UPF0102 protein IMCC26207_110136, from Actinomycetota (possibly one domain of it): MPIAFQRGSGAANREQMSTSRFDPRKLGAYGENLVTQWYLDRGYCVLERNWRCRSGELDIILAKGRNVVICEVKTRSSERYGTPLEAVGPAKQRKLRRLAAQWLREEAPFKPDSVRFDVAGVMGRQIQVVVSAL
Starting nanobody, with residues numbered sequentially along the chain: QVQLQESGGGLEQPGGSLRLSCATSGVISSFNVIGWYRQAPGKQRELVATFVGNEFINYADFVEGRFTISRDNAKNTVYLQMNGLRPEDTAVYYCHAKLLDGSSYPVENYWGQGTQVTVSS

A model of the two together, with the target as the first chain:
């Protein structure tokens, strides 16, 4: 997608967009930025990005009022998956819930009224967010 | 690099008042979260009050309406007005901020050095 990164509502700055090297961190970061913006546009604020503890990592934690969202992002460079939910199996779901409980206990900046888990899939510049996916 | 500097702590009588200030070197409206924590001797650090985003203010339950968080964007300063002080409010009070600095990697957390609040009987 030669100019995908520069295409938006504003003027795109076309450059020689070689797809010669995917840096997994750069691809993941790009995907997370798109998903973050999707939430920001809907009135959320970001509480955490790539929050890590000894047991693992949570991709994005957001809030709107006292409602917390924990969003896992699945960035793909290919068309392999139909829905993002297929990439989060039962073991991963259990791990995410454990990590969320730890974050709520140790780091949360307020007592939430609700906590939900979303899963977002990203391919190129397109995103699909499955709300309350877990 | 953001720096946070607290001031305004001190010794008070029960029922008294103090106003804490947190001066920041960053633009205060750009912080995703900014507010106050406290830590009493032998206890874990606990939330007191925060701004979450631009509009939402959260207070810990123990505040019970006694403290008010506010900010002055022109001075890049956050305040905690503490009224109705009690001996159990005795702690070091820390300013805390979270900033998303354009990177996809972790939200930066900044802490001040703390200011002591002591409430004696």
């Amino acid at each position: 997608m030669p100019i995908a990164f520069q295409r938006g509502s504003g003027a795109a700055n076309r450059e020689q967009m070689s797809t010669s090297r995917f840096d997994p961190r750069k691809l993941g970061a790009y995907g997370e930025n798109l998903v973050t913006q999707w939430y920001l546009d809907r009135g959320y604020c970001v509480l955490e990005r790539n929050w890590r503890c000894r047991s693992g990592e949570l991709d994005i934690i957001l809030a709107k009022g006292r409602n917390v969202v924990i969003c896992e992002v699945k960035t793909r460079s290919s068309e392999r998956y139909g829905t993002p939910l297929e990439a989060v199996g039962p073991a991963k779901q259990r791990k995410l819930r454990r990590l969320a409980a730890q974050w709520l206990r140790e780091e949360a900046p307020f007592k939430p009224d609700s906590v939900r888990f979303d899963v977002a899939g990203v391919m190129g510049r397109q995103i699909q967010v499955v709300v309350s996916a877990l | 690099q953001v720096q946070l500097q607290e001031s305004g702590g001190g010794l008070e009588q029960p029922g008294g008042s103090l106003r804490l200030s947190c001066a920041t070197s960053g633009v205060i409206s750009s912080f995703n979260v900014i507010g106050w924590y406290r830590q009493a001797p032998g206890k874990q650090r606990e939330l007191v009050a925060t701004f979450v985003g631009n509009e939402f203010i959260n207070y810990a339950d123990f505040v019970e309406g006694r403290f008010t968080i506010s900010r002055d964007n022109a001075k890049n300063t956050v305040y905690l007005q503490m009224n109705g002080l009690r001996p159990e409010d005795t702690a070091v009070y820390y300013c805390h901020a979270k900033l998303l600095d354009g990177s996809s990697y972790p939200v930066e957390n900044y802490w001040g050095q703390g200011t002591q609040v002591t409430v004696s009987s």

No binding was measured for anything described here: the structures and the outcomes alike are computed predictions.

### Trial 1: T50D/S104A/Y105K

This trial changed one CDR2 residue and two in CDR3. In the parent, the binder's Thr50 grazed the target's Pro109. Its Ser104 lightly touched the target's Ala29, Asn33, Arg49 and Asn50, and its Tyr105 brushed Arg49 and Asn50. Relative to the parent, T50D/S104A/Y105K was predicted to bind worse, so the parent stayed as it was. The model gave no reliable placement for the variant, so no new contacts could be read. Loss of the aromatic ring at 105 may have contributed, but the three mutations cannot be separated.

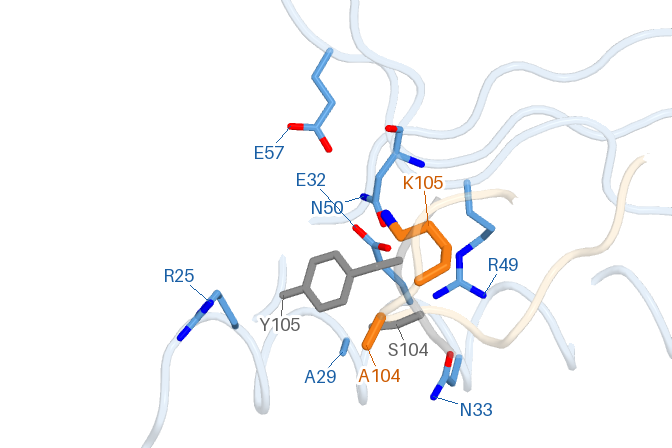
Close-up of Y105K and S104A, with the variant laid onto the parent's pose: old side chains gray, new ones orange, and target residues, among them Asn33, Arg49 and Asn50, blue. These views use one predicted model apiece and draw its polar contacts as dashes; only those that persist from model to model count as bonds in the text.

### Trial 2: K98R

Lys98, in the binder's CDR3, formed a salt bridge with the target's Glu48. The mutation kept the positive charge but exchanged the slim lysine for a larger arginine. In silico, the K98R variant's affinity declined sharply relative to the parent, and Lys98 was retained. No trustworthy pose came with the result, so the contacts do not explain it. Since both side chains are positively charged, charge alone was evidently not enough in the model; arginine's greater bulk may have been the difficulty.

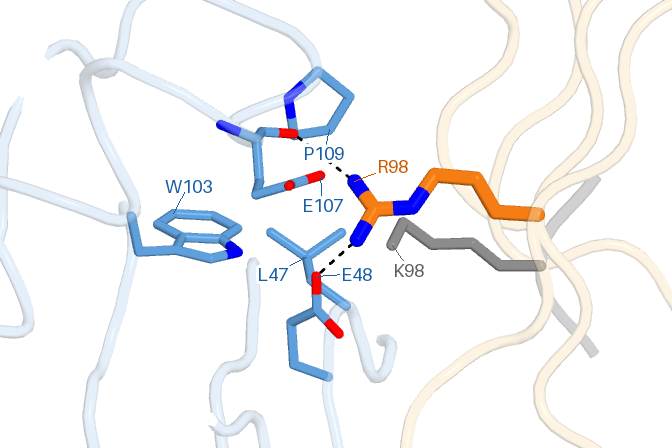
Close-up of K98R, with target residues including Leu47, Glu48 and Pro109.

### Trial 3: V33L/T50S/S104K

The binder's Val33, in CDR1, lay against the target's Pro109, which Thr50 of CDR2 also skimmed. Ser104 of CDR3 had slight contact with the target's Ala29, Asn33, Arg49 and Asn50. Per the run, V33L/T50S/S104K appeared to compromise predicted binding, and none of the three was carried forward. The variant's position on the target could not be settled, so its contacts offer no explanation. Nor can the loss be assigned to any one mutation: two were conservative and one added a charge, but they were tried only together.

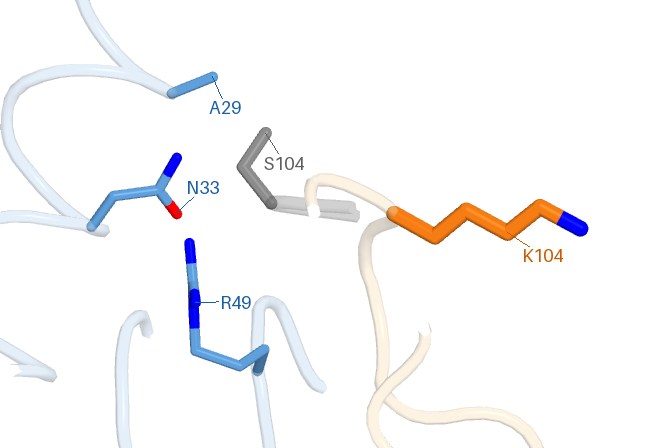
Close-up of S104K, with the variant laid onto the parent's pose and the target's Ala29, Asn33 and Arg49 drawn.

### Trial 4: V52W/Y105E/V107Y

Val52, in the binder's CDR2, rested against the target's Phe110. In CDR3, Tyr105 made slight contact with the target's Arg49 and Asn50, while Val107 lay along Glu48 and Arg49. Once V52W/Y105E/V107Y was introduced, the predicted interaction between binder and target weakened, and the parent was kept. Again the model could not place the variant dependably. Two small aliphatic side chains had become large aromatic ones, which may have crowded the interface, but this trial could not show which mutation did the damage.

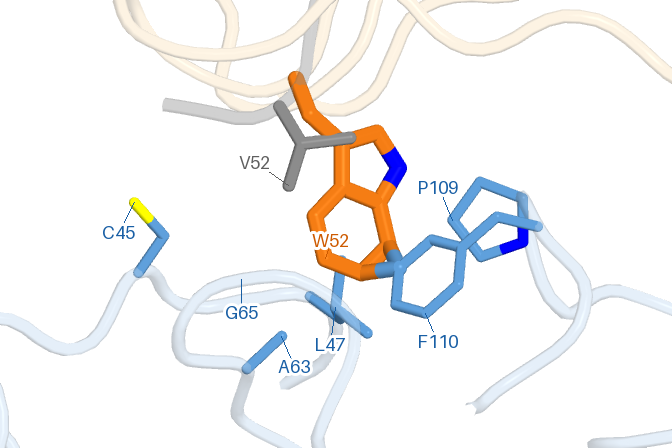
Close-up of V52W, with target residues including Cys45, Leu47, Pro109 and Phe110.

### Trial 5: G102R

Gly102 sat in the binder's CDR3 but had no lasting contact with the target. The mutation replaced the smallest residue with a long, positively charged one. Introduced into the parent, G102R produced no net change in predicted binding, and the parent was left unaltered. The new arginine found no stable partner on the target either. That fits the outcome: a side chain that reaches nothing would be expected to matter little.

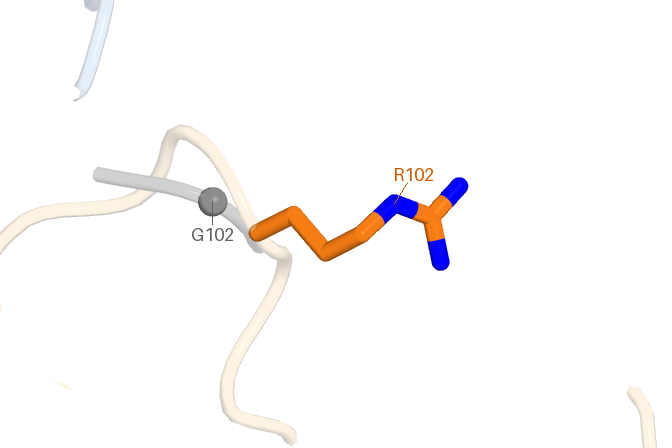
Close-up of G102R, where no target residue is close enough to be drawn.

### Trial 6: V107Y

Here one mutation from trial 4 was tried alone. The binder's Val107, in CDR3, still lay against the target's Glu48 and Arg49. When V107Y was modeled, the complex with the target was predicted to be destabilized, and Val107 remained. No dependable pose emerged, but tyrosine is much larger than valine and carries a polar hydroxyl, so it may have fitted poorly. V107Y could therefore account for some of the loss in trial 4, though the parts played by V52W and Y105E remained open.

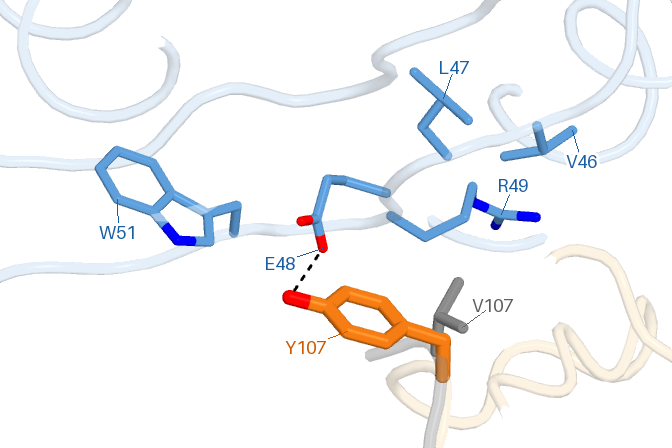
Close-up of V107Y, with target residues including Val46, Leu47, Glu48 and Arg49.

### Trial 7: V107I

The same CDR3 residue was changed again, this time from valine to isoleucine, which is also branched and aliphatic but one carbon larger. The parent's valine lay against the target's Glu48 and Arg49. Relative to the parent, V107I was predicted to bind better, and it became part of the new parent. The binder shifted on the target, and Ile107 now lay against Leu47 and Glu48. The likely reason is that the slightly larger apolar side chain gained contact with apolar Leu47.

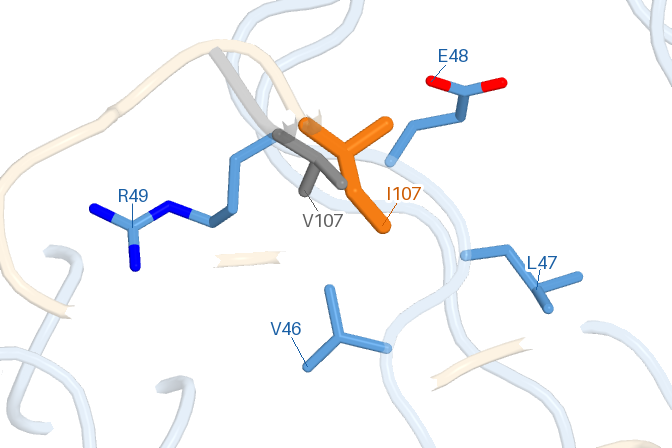
Close-up of V107I, with the target's Val46, Leu47, Glu48 and Arg49.

### Trial 8: P106T

Pro106, next to Ile107 in the binder's CDR3, only just reached the target's Arg49 and Asn50. In silico, the P106T variant's affinity improved greatly over the parent's, and the mutation was carried forward. Thr106 itself made no lasting contact with the target, so the gain appeared to be indirect. The binder's pose shifted: Glu55 now hydrogen-bonded to the backbone of the target's Gly65, Phe56 met Phe110, and Leu100 met Leu40, while Tyr105 no longer lay against Arg49. Proline restricts the backbone, so its removal may have let the loop settle differently.

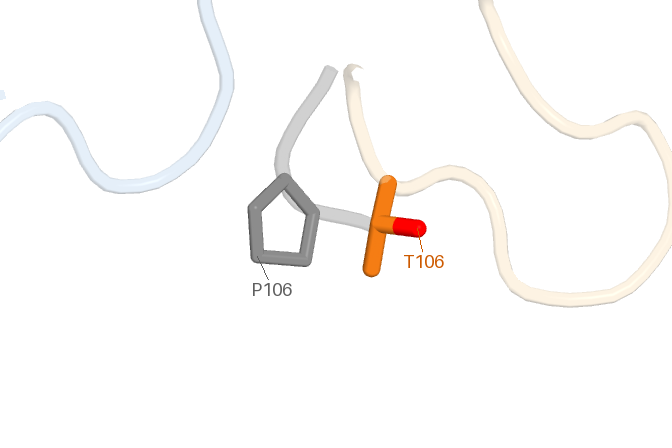
Close-up of P106T, with the old binder laid onto the new pose and no target residue close enough to be drawn.

### Trial 9: N32M/I57W/K98L

In the new parent, the binder's Asn32 (CDR1) touched the target's Cys45 and hydrogen-bonded to the backbone of Val46. Ile57 (CDR2) skimmed Arg66, and Lys98 (CDR3) held its salt bridge with Glu48. Per the run, N32M/I57W/K98L appeared to be neutral for predicted binding, and the parent was not replaced. The pose shifted. Met32 lay against Cys45 and Val46, Leu98 against Leu47, and residue 57 formed a hydrogen bond to Arg66 through its own backbone. The new apolar contacts may have offset the lost polar ones, but the individual effects are hidden within the set.

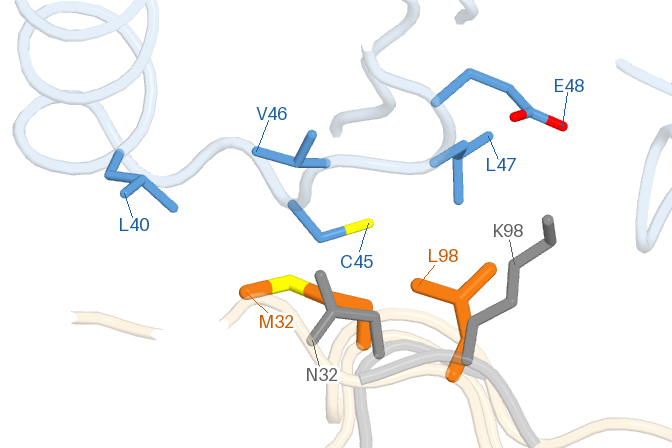
Close-up of N32M and K98L, with the target's Leu40, Cys45, Val46, Leu47 and Glu48.

### Trial 10: V52W/G53M/K98L

Two CDR2 mutations joined K98L. The binder's Val52 lay against the target's Phe110, the neighboring Gly53 came just within reach of Cys45, and Lys98 paired with Glu48. Once V52W/G53M/K98L was introduced, the predicted interaction between binder and target weakened severely, and the parent was retained. The variant had no trustworthy placement. K98L had also been present in trial 9's neutral set, so the added bulk at 52 and 53 is a plausible cause, though not an isolated one.

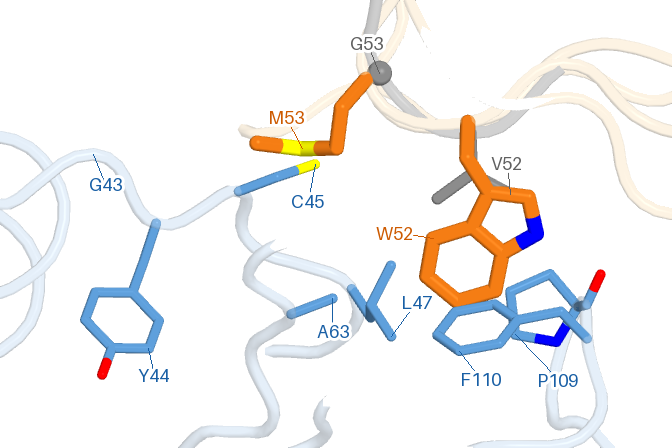
Close-up of V52W and G53M, with the variant laid onto the parent's pose and target residues including Cys45, Leu47, Pro109 and Phe110.

### Trial 11: I107V

This mutation reversed the change made in trial 7, but within the newer parent. There the binder's Ile107 touched the target's Val46, Leu47, Glu48 and Arg49. Introduced into the parent, I107V produced no net change in predicted binding, and Ile107 was kept. Valine met the same four target residues, although Asn32 lost its contact with Cys45. The preserved set of contacts probably explains the tie. In this pose, the extra carbon of isoleucine seemed to matter little.

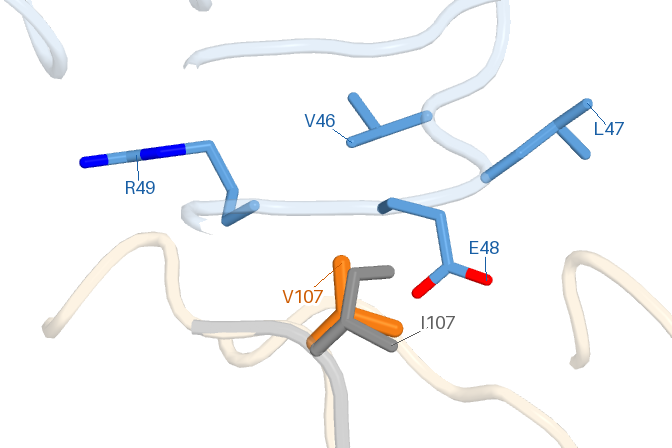
Close-up of I107V, with the target's Val46, Leu47, Glu48 and Arg49.

### Trial 12: N58H

Asn58, in the binder's CDR2, hydrogen-bonded to the backbone of the target's Pro109 and lay against Phe110. When N58H was modeled, the complex with the target was predicted to be unaffected, and the parent kept its asparagine. His58 gave up the hydrogen bond but stayed against Phe110 and added contact with Lys111. The larger aromatic ring may have made up in contact what was lost in hydrogen bonding.

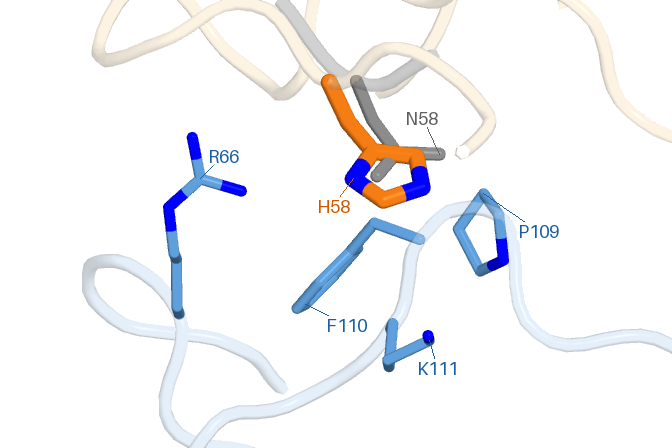
Close-up of N58H, with the target's Arg66, Pro109, Phe110 and Lys111.

### Trial 13: V52I/G53N/L100F

In CDR2, the binder's Val52 lay against the target's Phe110 and Gly53 hardly reached Cys45. In CDR3, Leu100 sat against Leu40 and Val46. Relative to the parent, V52I/G53N/L100F was predicted to bind better, and all three mutations were carried forward. Ile52 now touched both Pro109 and Phe110, Asn53 lay against Cys45, and Phe100 added Thr36 to its predecessor's partners. Asn58 also gained a hydrogen bond to the backbone of Lys111, while Asn32 lost contact with Cys45. Larger side chains with wider contact probably helped, but the share owed to each is unknown.

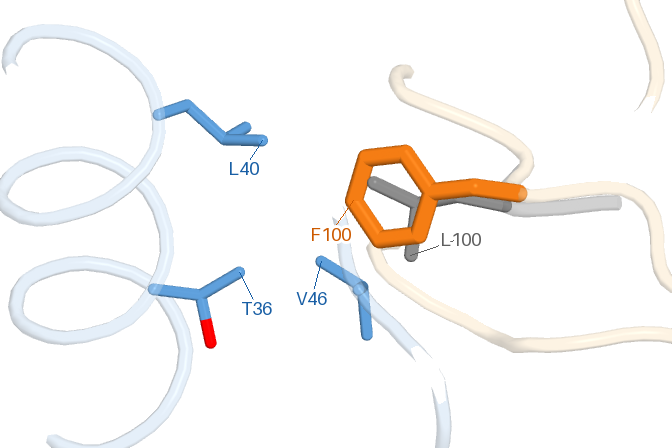
Close-up of L100F, with the target's Thr36, Leu40 and Val46.

### Trial 14: K98Y

In this parent, the binder's Lys98 hydrogen-bonded to the backbone of the target's Leu47 as well as forming the salt bridge with Glu48. In silico, the K98Y variant's affinity declined sharply relative to the parent, and lysine was kept. The pose shifted and Tyr98 only grazed Glu48. Asn58 lost its hydrogen bond to the backbone of Lys111, and Ile107 lost contact with Leu47. Tyrosine carries no positive charge to pair with Glu48, which is a likely part of the cause.

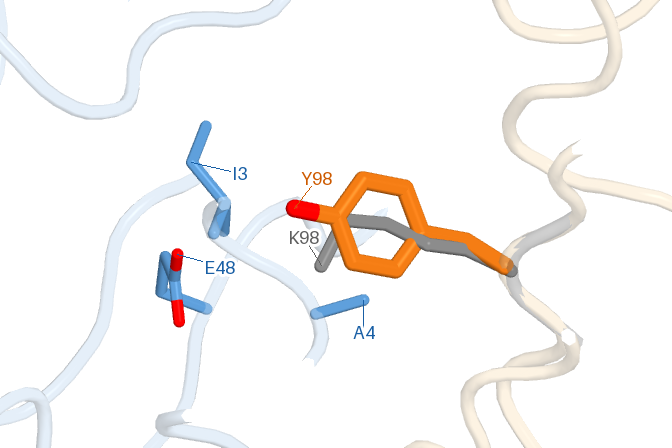
Close-up of K98Y, with the old binder laid onto the new pose and the target's Ile3, Ala4 and Glu48.

### Trial 15: I52F

The binder's Ile52, in CDR2, lay against the target's Pro109 and Phe110. Per the run, I52F appeared to compromise predicted binding, and Ile52 stayed. Phe52 actually touched more of the target: Cys45, Leu47, Ala63 and Phe110. It lost Pro109, however, and although Asn32 regained Cys45, Asn58 lost its hydrogen bond to the backbone of Lys111. The larger ring may have disturbed its surroundings, so a longer list of contacts did not mean a better prediction.

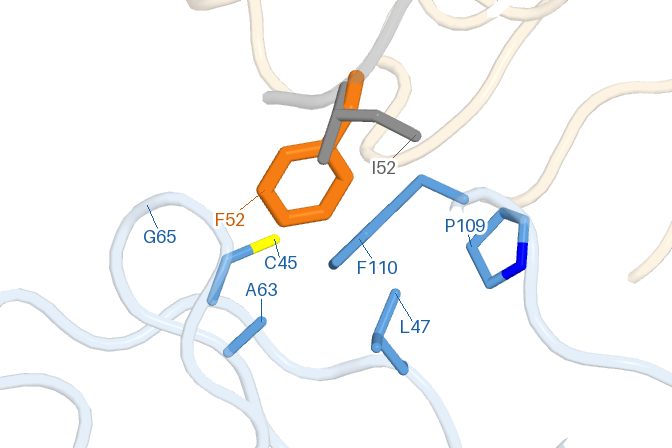
Close-up of I52F, with target residues including Cys45, Leu47, Pro109 and Phe110.

### Trial 16: I52M

The same CDR2 isoleucine, still lying against the target's Pro109 and Phe110, was exchanged for methionine, which is apolar but unbranched and more flexible. Once I52M was introduced, the predicted interaction between binder and target weakened, and the parent was again unchanged. Met52 kept Phe110 and reached Leu47 but, like Phe52, lost Pro109. Losing that contact is a plausible reason for both declines.

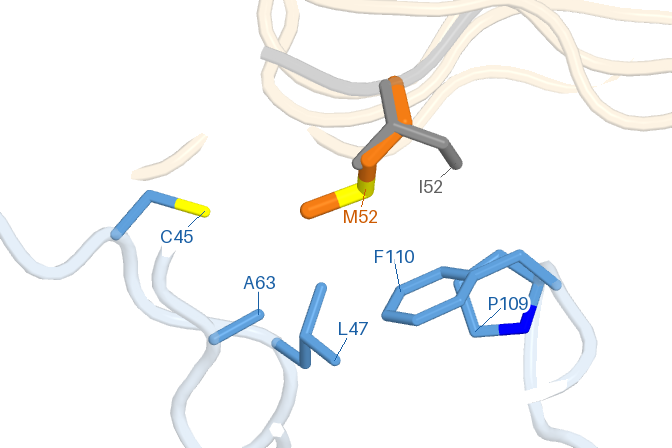
Close-up of I52M, with target residues including Cys45, Leu47, Pro109 and Phe110.

### Trial 17: I57T

Ile57, in the binder's CDR2, hydrogen-bonded to the target's Arg66 through its backbone, not its side chain. Introduced into the parent, I57T produced no net change in predicted binding, and Ile57 was retained. Thr57 made the same backbone hydrogen bond. Exchanging an apolar side chain for a smaller polar one left the main contact intact, which probably explains the result.

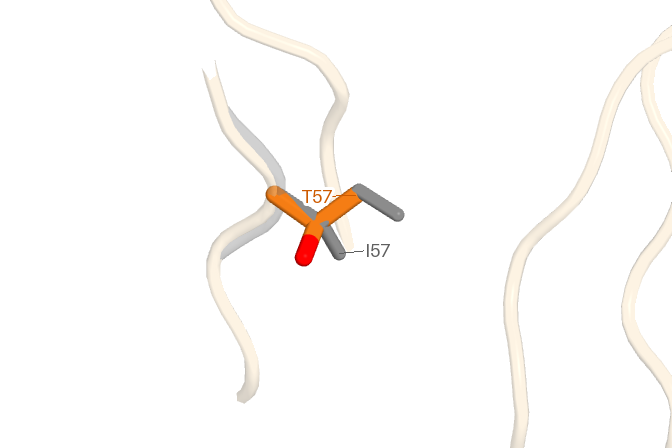
Close-up of I57T, where no target residue is close enough to be drawn.

### The final design and what the target wants

The best design was the parent that emerged from trial 13, carrying V52I/G53N/L100F/P106T/V107I. It was predicted to bind far better than the starting nanobody: QVQLQESGGGLEQPGGSLRLSCATSGVISSFNVIGWYRQAPGKQRELVATFINNEFINYADFVEGRFTISRDNAKNTVYLQMNGLRPEDTAVYYCHAKLFDGSSYTIENYWGQGTQVTVSS

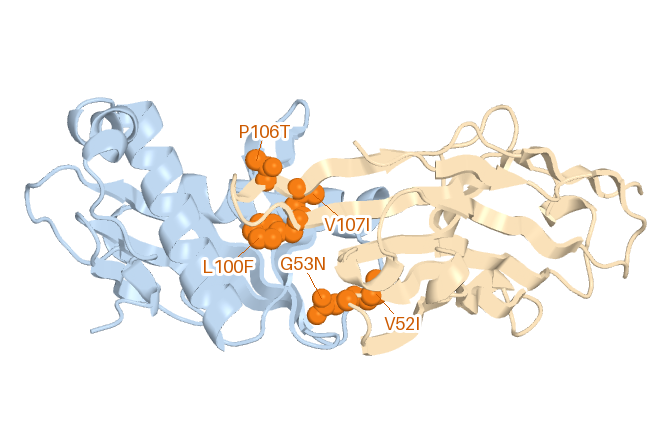
The whole final complex, with the target pale blue, the binder pale orange, and the side chains that differ from the start shown as orange spheres.

The predictions favor a binder that covers the target's strand from Cys45 to Arg49 and its loop from Pro109 to Lys111. At position 98 they favor lysine, which pairs with the target's Glu48. Arginine and tyrosine each cost a great deal alone, while leucine was tolerated in one set and present in a much poorer one. Position 107 calls for a branched aliphatic side chain: isoleucine or valine, not tyrosine.

Position 52 favors isoleucine against Pro109 and Phe110. Phenylalanine and methionine were both worse, and tryptophan appeared only in sets that failed to improve. Asparagine at 53 and phenylalanine at 100 look promising, but they arrived together with V52I. Threonine served far better than proline at 106, apparently by changing how the loop sits.

Positions 57, 58 and 102 tolerated the single changes tried. Changes at 33, 50, 104 and 105 appeared only in sets predicted to be worse, so caution is reasonable there, but no single residue can be blamed. Above all, the predictions advise against adding bulk for its own sake: fit mattered more than the number of residues touched.